# Tuning a minibinder against a Synergistales ThiamineS protein

The target was a ThiamineS protein from Synergistales, possibly a single domain of it. Its binding site ran across strands, adjoining loops and a bit of helix, mixing hydrophobic side chains with lysines and glutamates.

Target sequence: MATLILMPELAGGKEKKIELSIDRPLALCEVLKMGGVDPAIVGVAVCNGKMLSMDEAIQPGDSIKLLPFIGGG

Starting minibinder, 72 residues: SSSSDDEEIRDLKDTAEIIIDFAGKVLAKKANGGGDGEDEEYVRKFSTDYLKKAYETALIYKAIAEAMLAAQ

In silico complex, binder last:
């Protein structure tokens, strides 16, 4: 299971966790779409102590923290 | 008092700190004309404008999280 952790600003006030069944590596943008998260509203994605680009491969078991930019809505 | 709210605030702070460190490091390498070895990949992968926005955003999130933790 890969986990999307939407920080409060993205989730509308409270942190939200979305668990996704993946059994092979998928690009971050694909994982976001599976979780119903529009890649365009994600400012920064963080996993394993580093920032991720949209084409970065997400492994099963990864937890990705998502933050929007401020002022961008 | 060790509520889920503290966990979320701490999580936001930790995430912001990762962004500050990572973006700050890559921005510094770009200013020096490139990266050293493996960091060079990230110099190419993220634009200067994107990294600046991420860094500035993370500073604000960290400040918010610290203020909220101090109010605990």
């Amino acid at each position: 299971m890969a986990t999307l952790i939407l920080m409060p600003e993205l989730a509308g006030g409270k942190e939200k966790k979305i668990e996704l069944s993946i059994d092979r590596p998928l690009a971050l943008c694909e994982v976001l779409k599976m979780g119903g998260v529009d890649p365009a509203i994600v400012g920064v994605a963080v996993c394993n102590g580093k920032m991720l680009s949209m084409d970065e491969a997400i492994q099963p078991g990864d937890s990705i923290k998502l933050l929007p930019f401020i002022g961008g809505g | 008092s060790s509520s889920s709210d503290d966990e979320e605030i701490r999580d936001l702070k930790d995430t912001a700190e990762i962004i500050i460190d990572f973006a700050g490091k890559v921005l510094a390498k770009k200013a020096n004309g490139g990266g050293d070895g493996e960091d060079e990949e990230y110099v190419r992968k993220f634009s200067t404008d994107y990294l600046k926005k991420a860094y500035e955003t993370a500073l604000i999130y960290k400040a918010i999280a610290e203020a909220m933790l101090a109010a605990q």

The binder's helix 1 lay over target M7, V44 and V46, while helix 3 met target L67 through I70. Both touched target M51, as did the loop after helix 2. All structures and outcomes here were computed predictions, with no experimental check.

Each round mutated the current lead, meaning the best design up to that point. Residues belong to the binder unless marked as the target's.

## Round 1: I18T, K52R, K53L

Following I18T, K52R and K53L, the target was predicted to be bound about as well as before, so the starting design remained the lead. T18 still touched target V46 and G49, and L53 rested against target F69 as the lysine had. Position 52 made no lasting contact with either side chain.

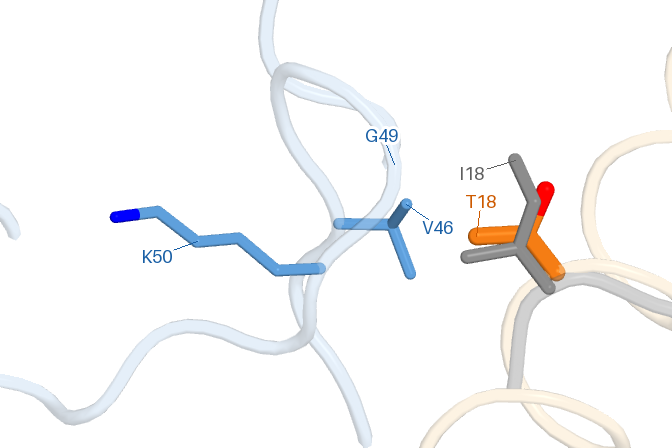
I18T beside target V46, G49 and K50, with the old side chain gray, the new one orange and target residues blue. Dashes in these pictures mark polar contacts in a single prediction; the text goes by what most predictions agree on, which may be fewer bonds.

## Round 2: Y42D, K53R, I64R

With Y42D, K53R and I64R, predicted affinity improved, and all three were carried forward. In helix 2, D42 gave up the tyrosine's packing and hydrogen bond with target K50. In helix 3, R53 stayed against target F69, and R64 just grazed target I70, where isoleucine had made no lasting contact. These contacts did not explain the gain or single out a mutation.

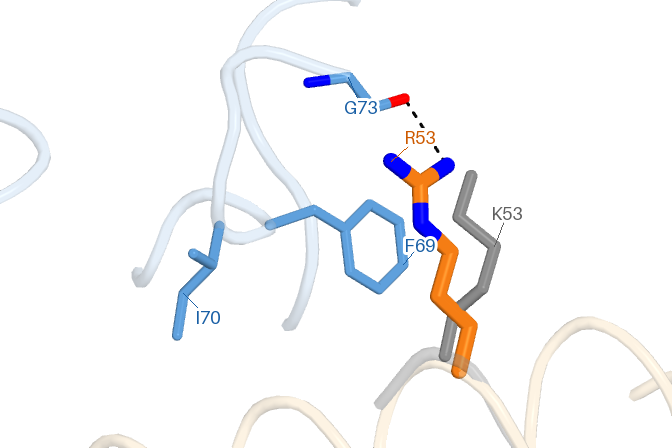
K53R with target F69, I70 and G73.

## Round 3: S4E, V26L, T57S

The S4E, V26L, T57S variant was about level with the current lead in predicted binding and was not kept. Positions 4 and 26 in helix 1 stayed out of the interface. S57 still touched target F69 but traded packing against target I70 for a hydrogen bond to its backbone. Elsewhere, L51 lost touch with target M51.

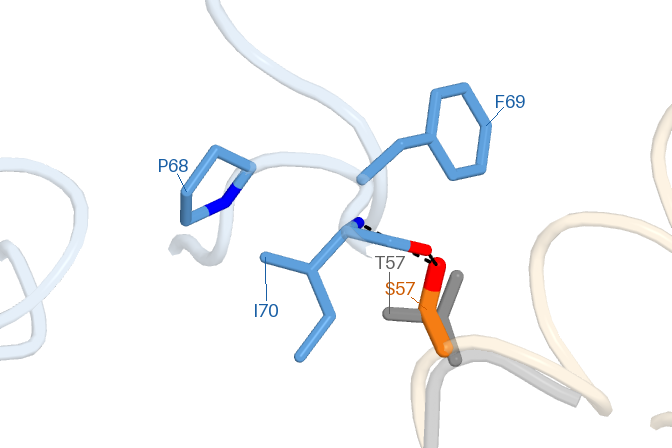
T57S with target P68, F69 and I70.

## Round 4: F46Y, A54E, Y61W

Under F46Y, A54E and Y61W, interaction with the target was predicted to be strongly disfavored, and the current lead stood. In the lead, F46 covered target M51, L52 and S53, and A54 also touched that methionine. Y61 lay against target E9, L67 and I70 and hydrogen-bonded to the backbone of target P68.

The variant could not be placed reliably on the target, so its contacts were unknown. Burying a glutamate against methionine could have been costly, as could crowding from either enlarged aromatic.

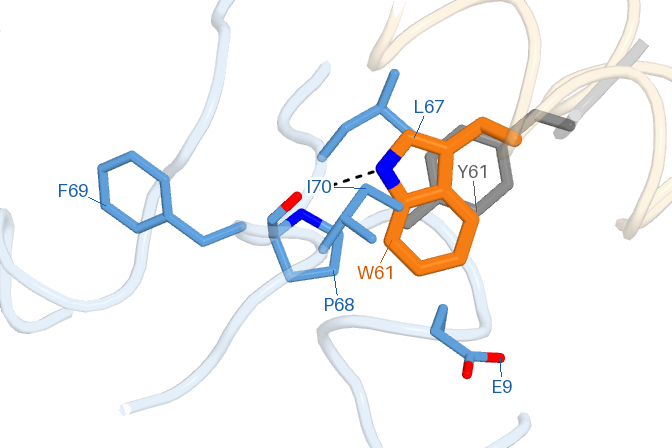
Y61W with target E9, L67, P68, F69 and I70.

## Round 5: D5Y, F46K, I60M

Carrying D5Y, F46K and I60M, the binder was predicted to be weaker than the current lead and was dropped. Y5 lost the aspartate's salt bridge to target K14, while M60 kept the contact with target I70.

K46 still touched target M51 but left target L52 and S53. It formed a salt bridge with target E56, while K45 lost its own and D42 ended up near that same acid. Y50 also lost its hydrogen bond to the backbone of target G43. The new charge pair seemingly just replaced an old one, leaving the lost packing uncompensated.

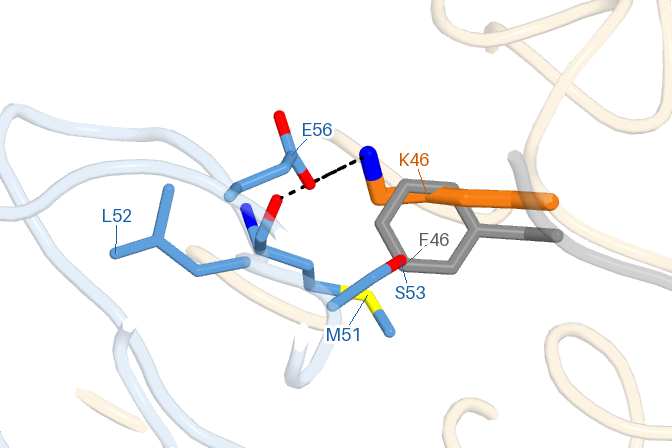
F46K with target M51, L52, S53 and E56.

## Round 6: R53Y, I60F, Y61G

With R53Y, I60F and Y61G installed, the design was modelled as an inferior binder to the current lead. Position 53 moved from target F69 to target I70, packing there and hydrogen-bonding to the backbone. F60 no longer held that isoleucine, T57 came off target F69, and G61 kept none of the tyrosine's contacts. Removing the ring at 61 was a likely cost, though it was not tested alone.

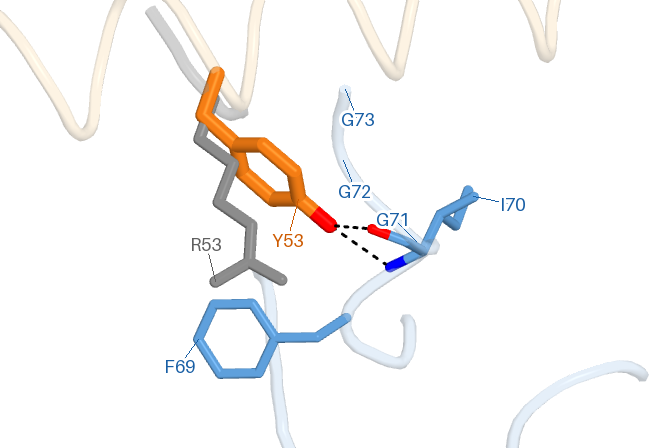
R53Y with target F69, I70, G71, G72 and G73.

## Round 7: K25R

Following K25R, the target was expected to be bound about as well as by the current lead, which stayed in place. This helix 1 position kept its positive charge, and neither side chain engaged the target consistently.

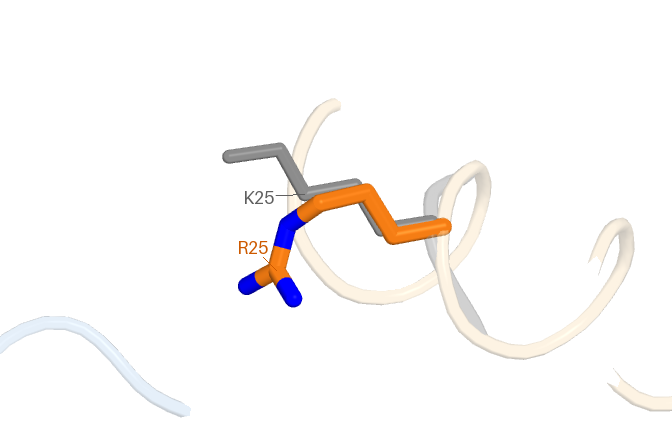
K25R, with no target residue near enough to draw.

## Round 8: I18T

With I18T alone, predicted affinity was essentially retained, and the lead did not change. Threonine touched target V46 and G49 just as isoleucine had. Both are beta-branched, and the smaller residue apparently supplied enough surface, in agreement with round 1.

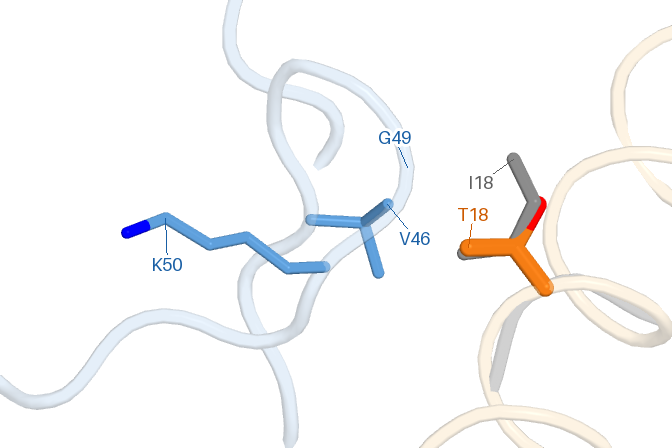
I18T with target V46, G49 and K50.

## Round 9: A16S

The A16S variant was much like the current lead in computed binding and was not adopted. Although next to the interface residue T15, position 16 had no stable target contact as alanine or serine. Consecutive helix residues point about 100 degrees apart, so neighbors can have quite different roles.

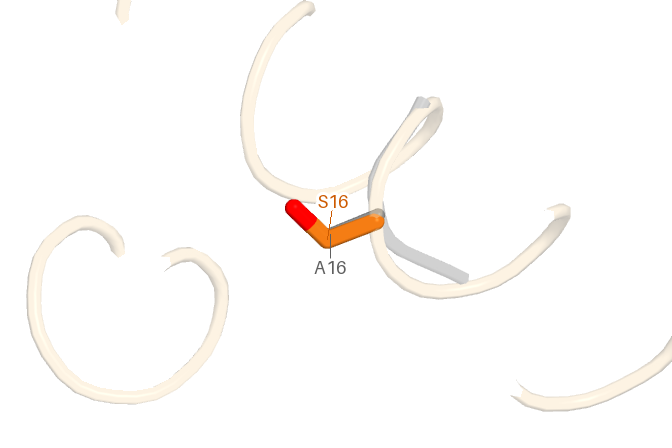
A16S, with no target residue close enough to show.

## Round 10: T57S

Under T57S alone, the modelled interaction was about the same, leaving the current lead in place. As in round 3, serine stayed against target F69 and swapped packing with target I70 for a hydrogen bond to its backbone. That bond may have offset the missing methyl group.

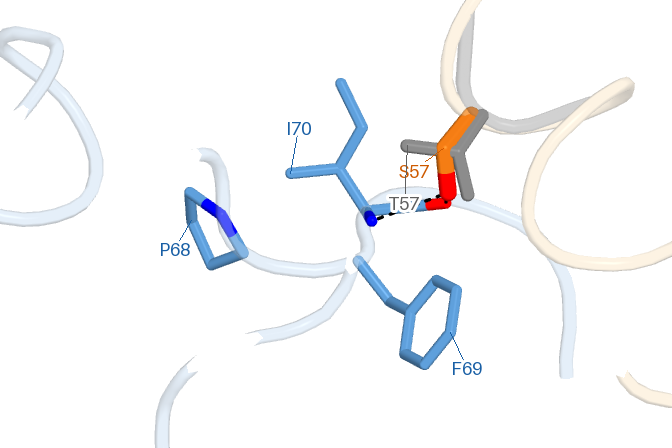
T57S beside target P68, F69 and I70.

## Round 11: E8K, L51F, R53Y

Carrying E8K, L51F and R53Y, the binder was expected to be weaker than the current lead and was set aside. F51 and Y53 preserved the contacts with target M51 and F69, respectively. K8 still touched target E15 but lost the salt bridge to target K14. D5 lost its bridge to that lysine too, and D11 stopped packing against target M7 and K65. Reversing a charge in this acidic stretch of helix 1 was a plausible cause, though not an isolated one.

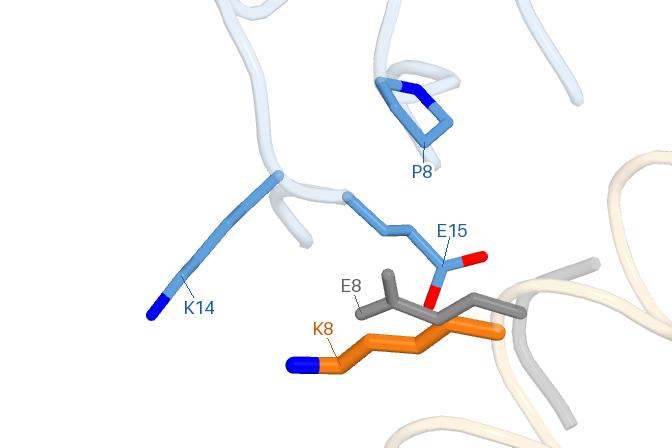
E8K with target P8, K14 and E15.

## Round 12: T15Y, K45Y, F46L

With T15Y, K45Y and F46L installed, the design was predicted to be a far poorer binder than the current lead. Y15 retained the threonine's contacts with target V46 and K65, yet nearby D11 lost packing and D5 lost its salt bridge. Y45 gave up the lysine's bridge to target E56, and L46 held target S53 but not target M51 or L52. Simultaneous losses in separate parts of the interface may explain the size of the drop.

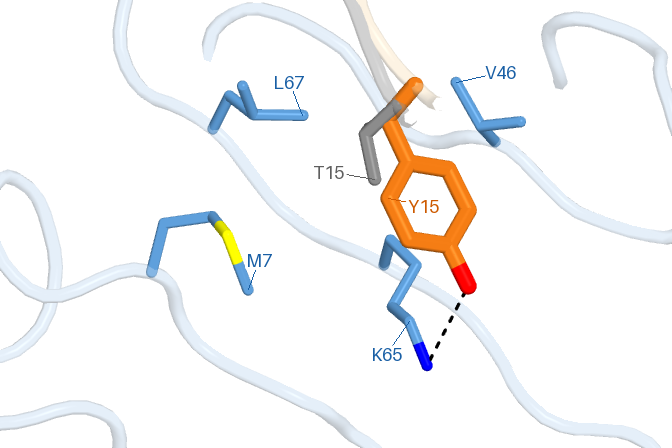
T15Y with target M7, V46, K65 and L67.

## Round 13: I18F, F46L, Y50N

Following I18F, F46L and Y50N, the target was predicted to be bound less well than by the current lead. F18 added target K50 to that position's contacts, but L46 again reached only target S53. Y50 had packed against target M51 and F69 and hydrogen-bonded to the backbone of target G43, whereas the shorter N50 merely brushed target F69. D11 and T15 lost packing too. A new ring at 18 apparently could not make up for these losses.

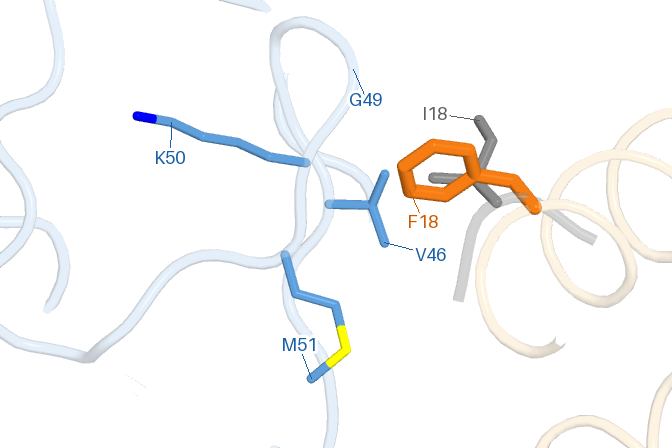
I18F with target V46, G49, K50 and M51.

## Round 14: D6I

With D6I, computed affinity improved, and this variant became the current lead. Neither aspartate nor isoleucine made a lasting target contact, so the contacts offered no explanation. Removing a charge from a run of acidic residues might have steadied the start of helix 1, but that was only an inference.

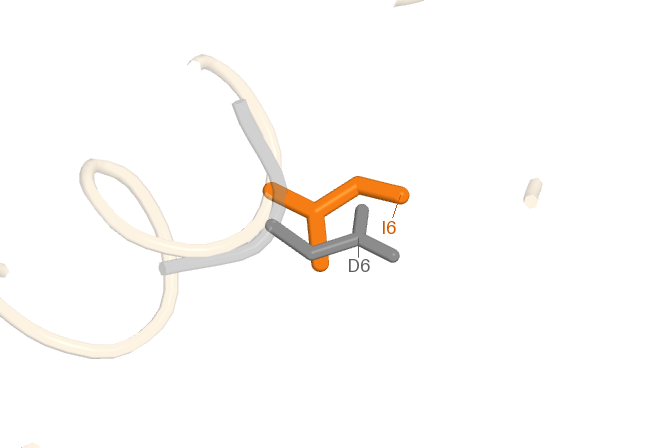
D6I, with no target residue within drawing distance.

## Round 15: F22L

The F22L variant was a weaker predicted binder than the current lead, so F22 stayed in helix 1. Leucine still touched target K50 and M51, but L51 lost its contact with that methionine. The same loss had been tolerated in round 3, so the likelier reason was that a broad ring covered these long target side chains better than leucine did.

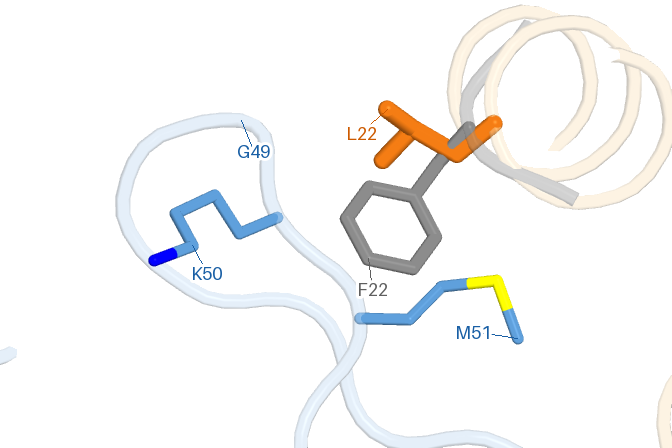
F22L with target G49, K50 and M51.

## Round 16: I19E

Under I19E, interaction was predicted to be disfavored relative to the current lead, and isoleucine was kept. It had sat against target V44 and V46. Glutamate touched target V44 and M51 and hydrogen-bonded to the backbone of target A45, while Y50 lost its bond to target G43 and F22 left target K50. Stripping water from a carboxylate on this hydrophobic surface probably cost more than the new bond returned.

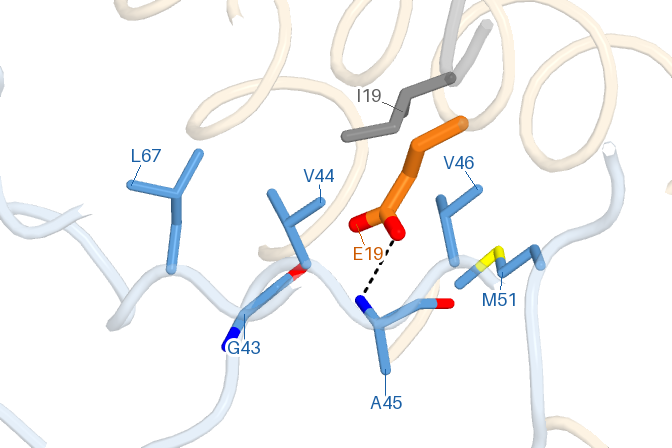
I19E with target G43, V44, A45, V46, M51 and L67.

## Round 17: A54S

Carrying A54S, the binder was predicted to roughly match the current lead and did not replace it. Serine kept alanine's contact with target M51, and K45 picked up target S53. This helix 3 position seemed to have room for a small, uncharged hydroxyl group.

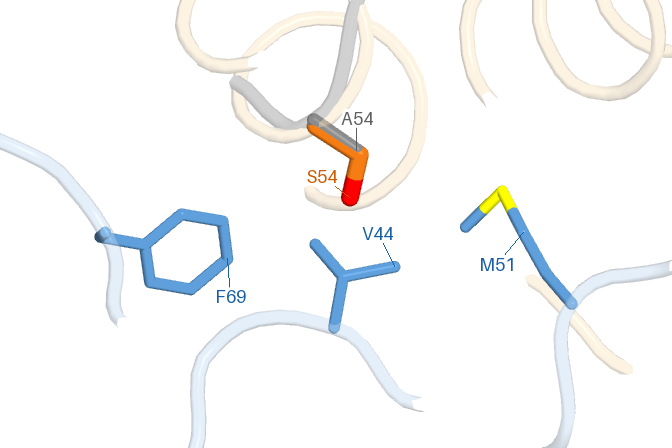
A54S with target V44, M51 and F69.

## Round 18: E8K, F46L, Y61F

With E8K, F46L and Y61F installed, the design was computed to be an inferior binder to the current lead. K8 only skimmed target E15, and the salt bridges to target K14 and E56 disappeared. L46 once more let go of target M51 and L52. F61 packed against target E9, L67, P68 and I70 but lacked the hydroxyl for the backbone hydrogen bond. Any of these losses could have contributed.

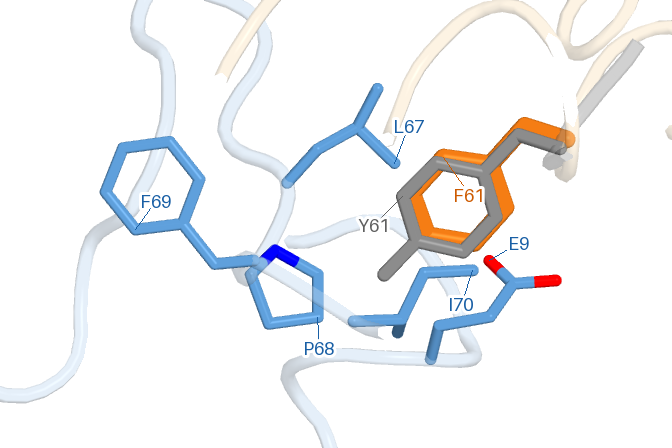
Y61F with target E9, L67, P68, F69 and I70.

## The best design and what the target wanted

The round 14 design was the best overall, carrying D6I, Y42D, K53R and I64R. It was predicted to bind better than the start, with a confidently modelled interface.

Final sequence: SSSSDIEEIRDLKDTAEIIIDFAGKVLAKKANGGGDGEDEEDVRKFSTDYLKRAYETALIYKARAEAMLAAQ

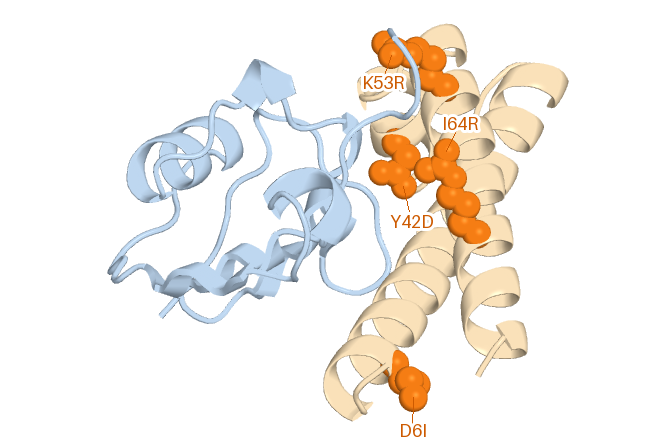
The final complex, with the target pale blue, the binder pale orange and side chains that differ from the start as orange spheres.

The gains came with little new contact, so the setbacks taught more about the interface. The predictions favored hydrophobic cover over target V44, V46 and M51. Single mutations gave the clearest evidence, supporting a nonpolar I19 and an aromatic F22. Combined mutations suggested keeping phenylalanine at 46 and tyrosines at 50 and 61, whose rings packed while their hydroxyls could reach the target backbone.

Around that core, the favored designs had acidic D5 and E8 facing target K14, D11 facing target K65, and basic K45 facing target E56. There was latitude for threonine at 18, serine at 54 or 57, and lysine, leucine or arginine at 53.

The predictions argued against glutamate at 19 and leucine at 22. Less directly, they argued against lysine at 8, replacing F46, and removing the rings at 50 or 61. Tyrosine at 15 or 45, glutamate at 54 and tryptophan at 61 appeared only in the combinations that fared worst, which made them suspect without establishing their individual costs.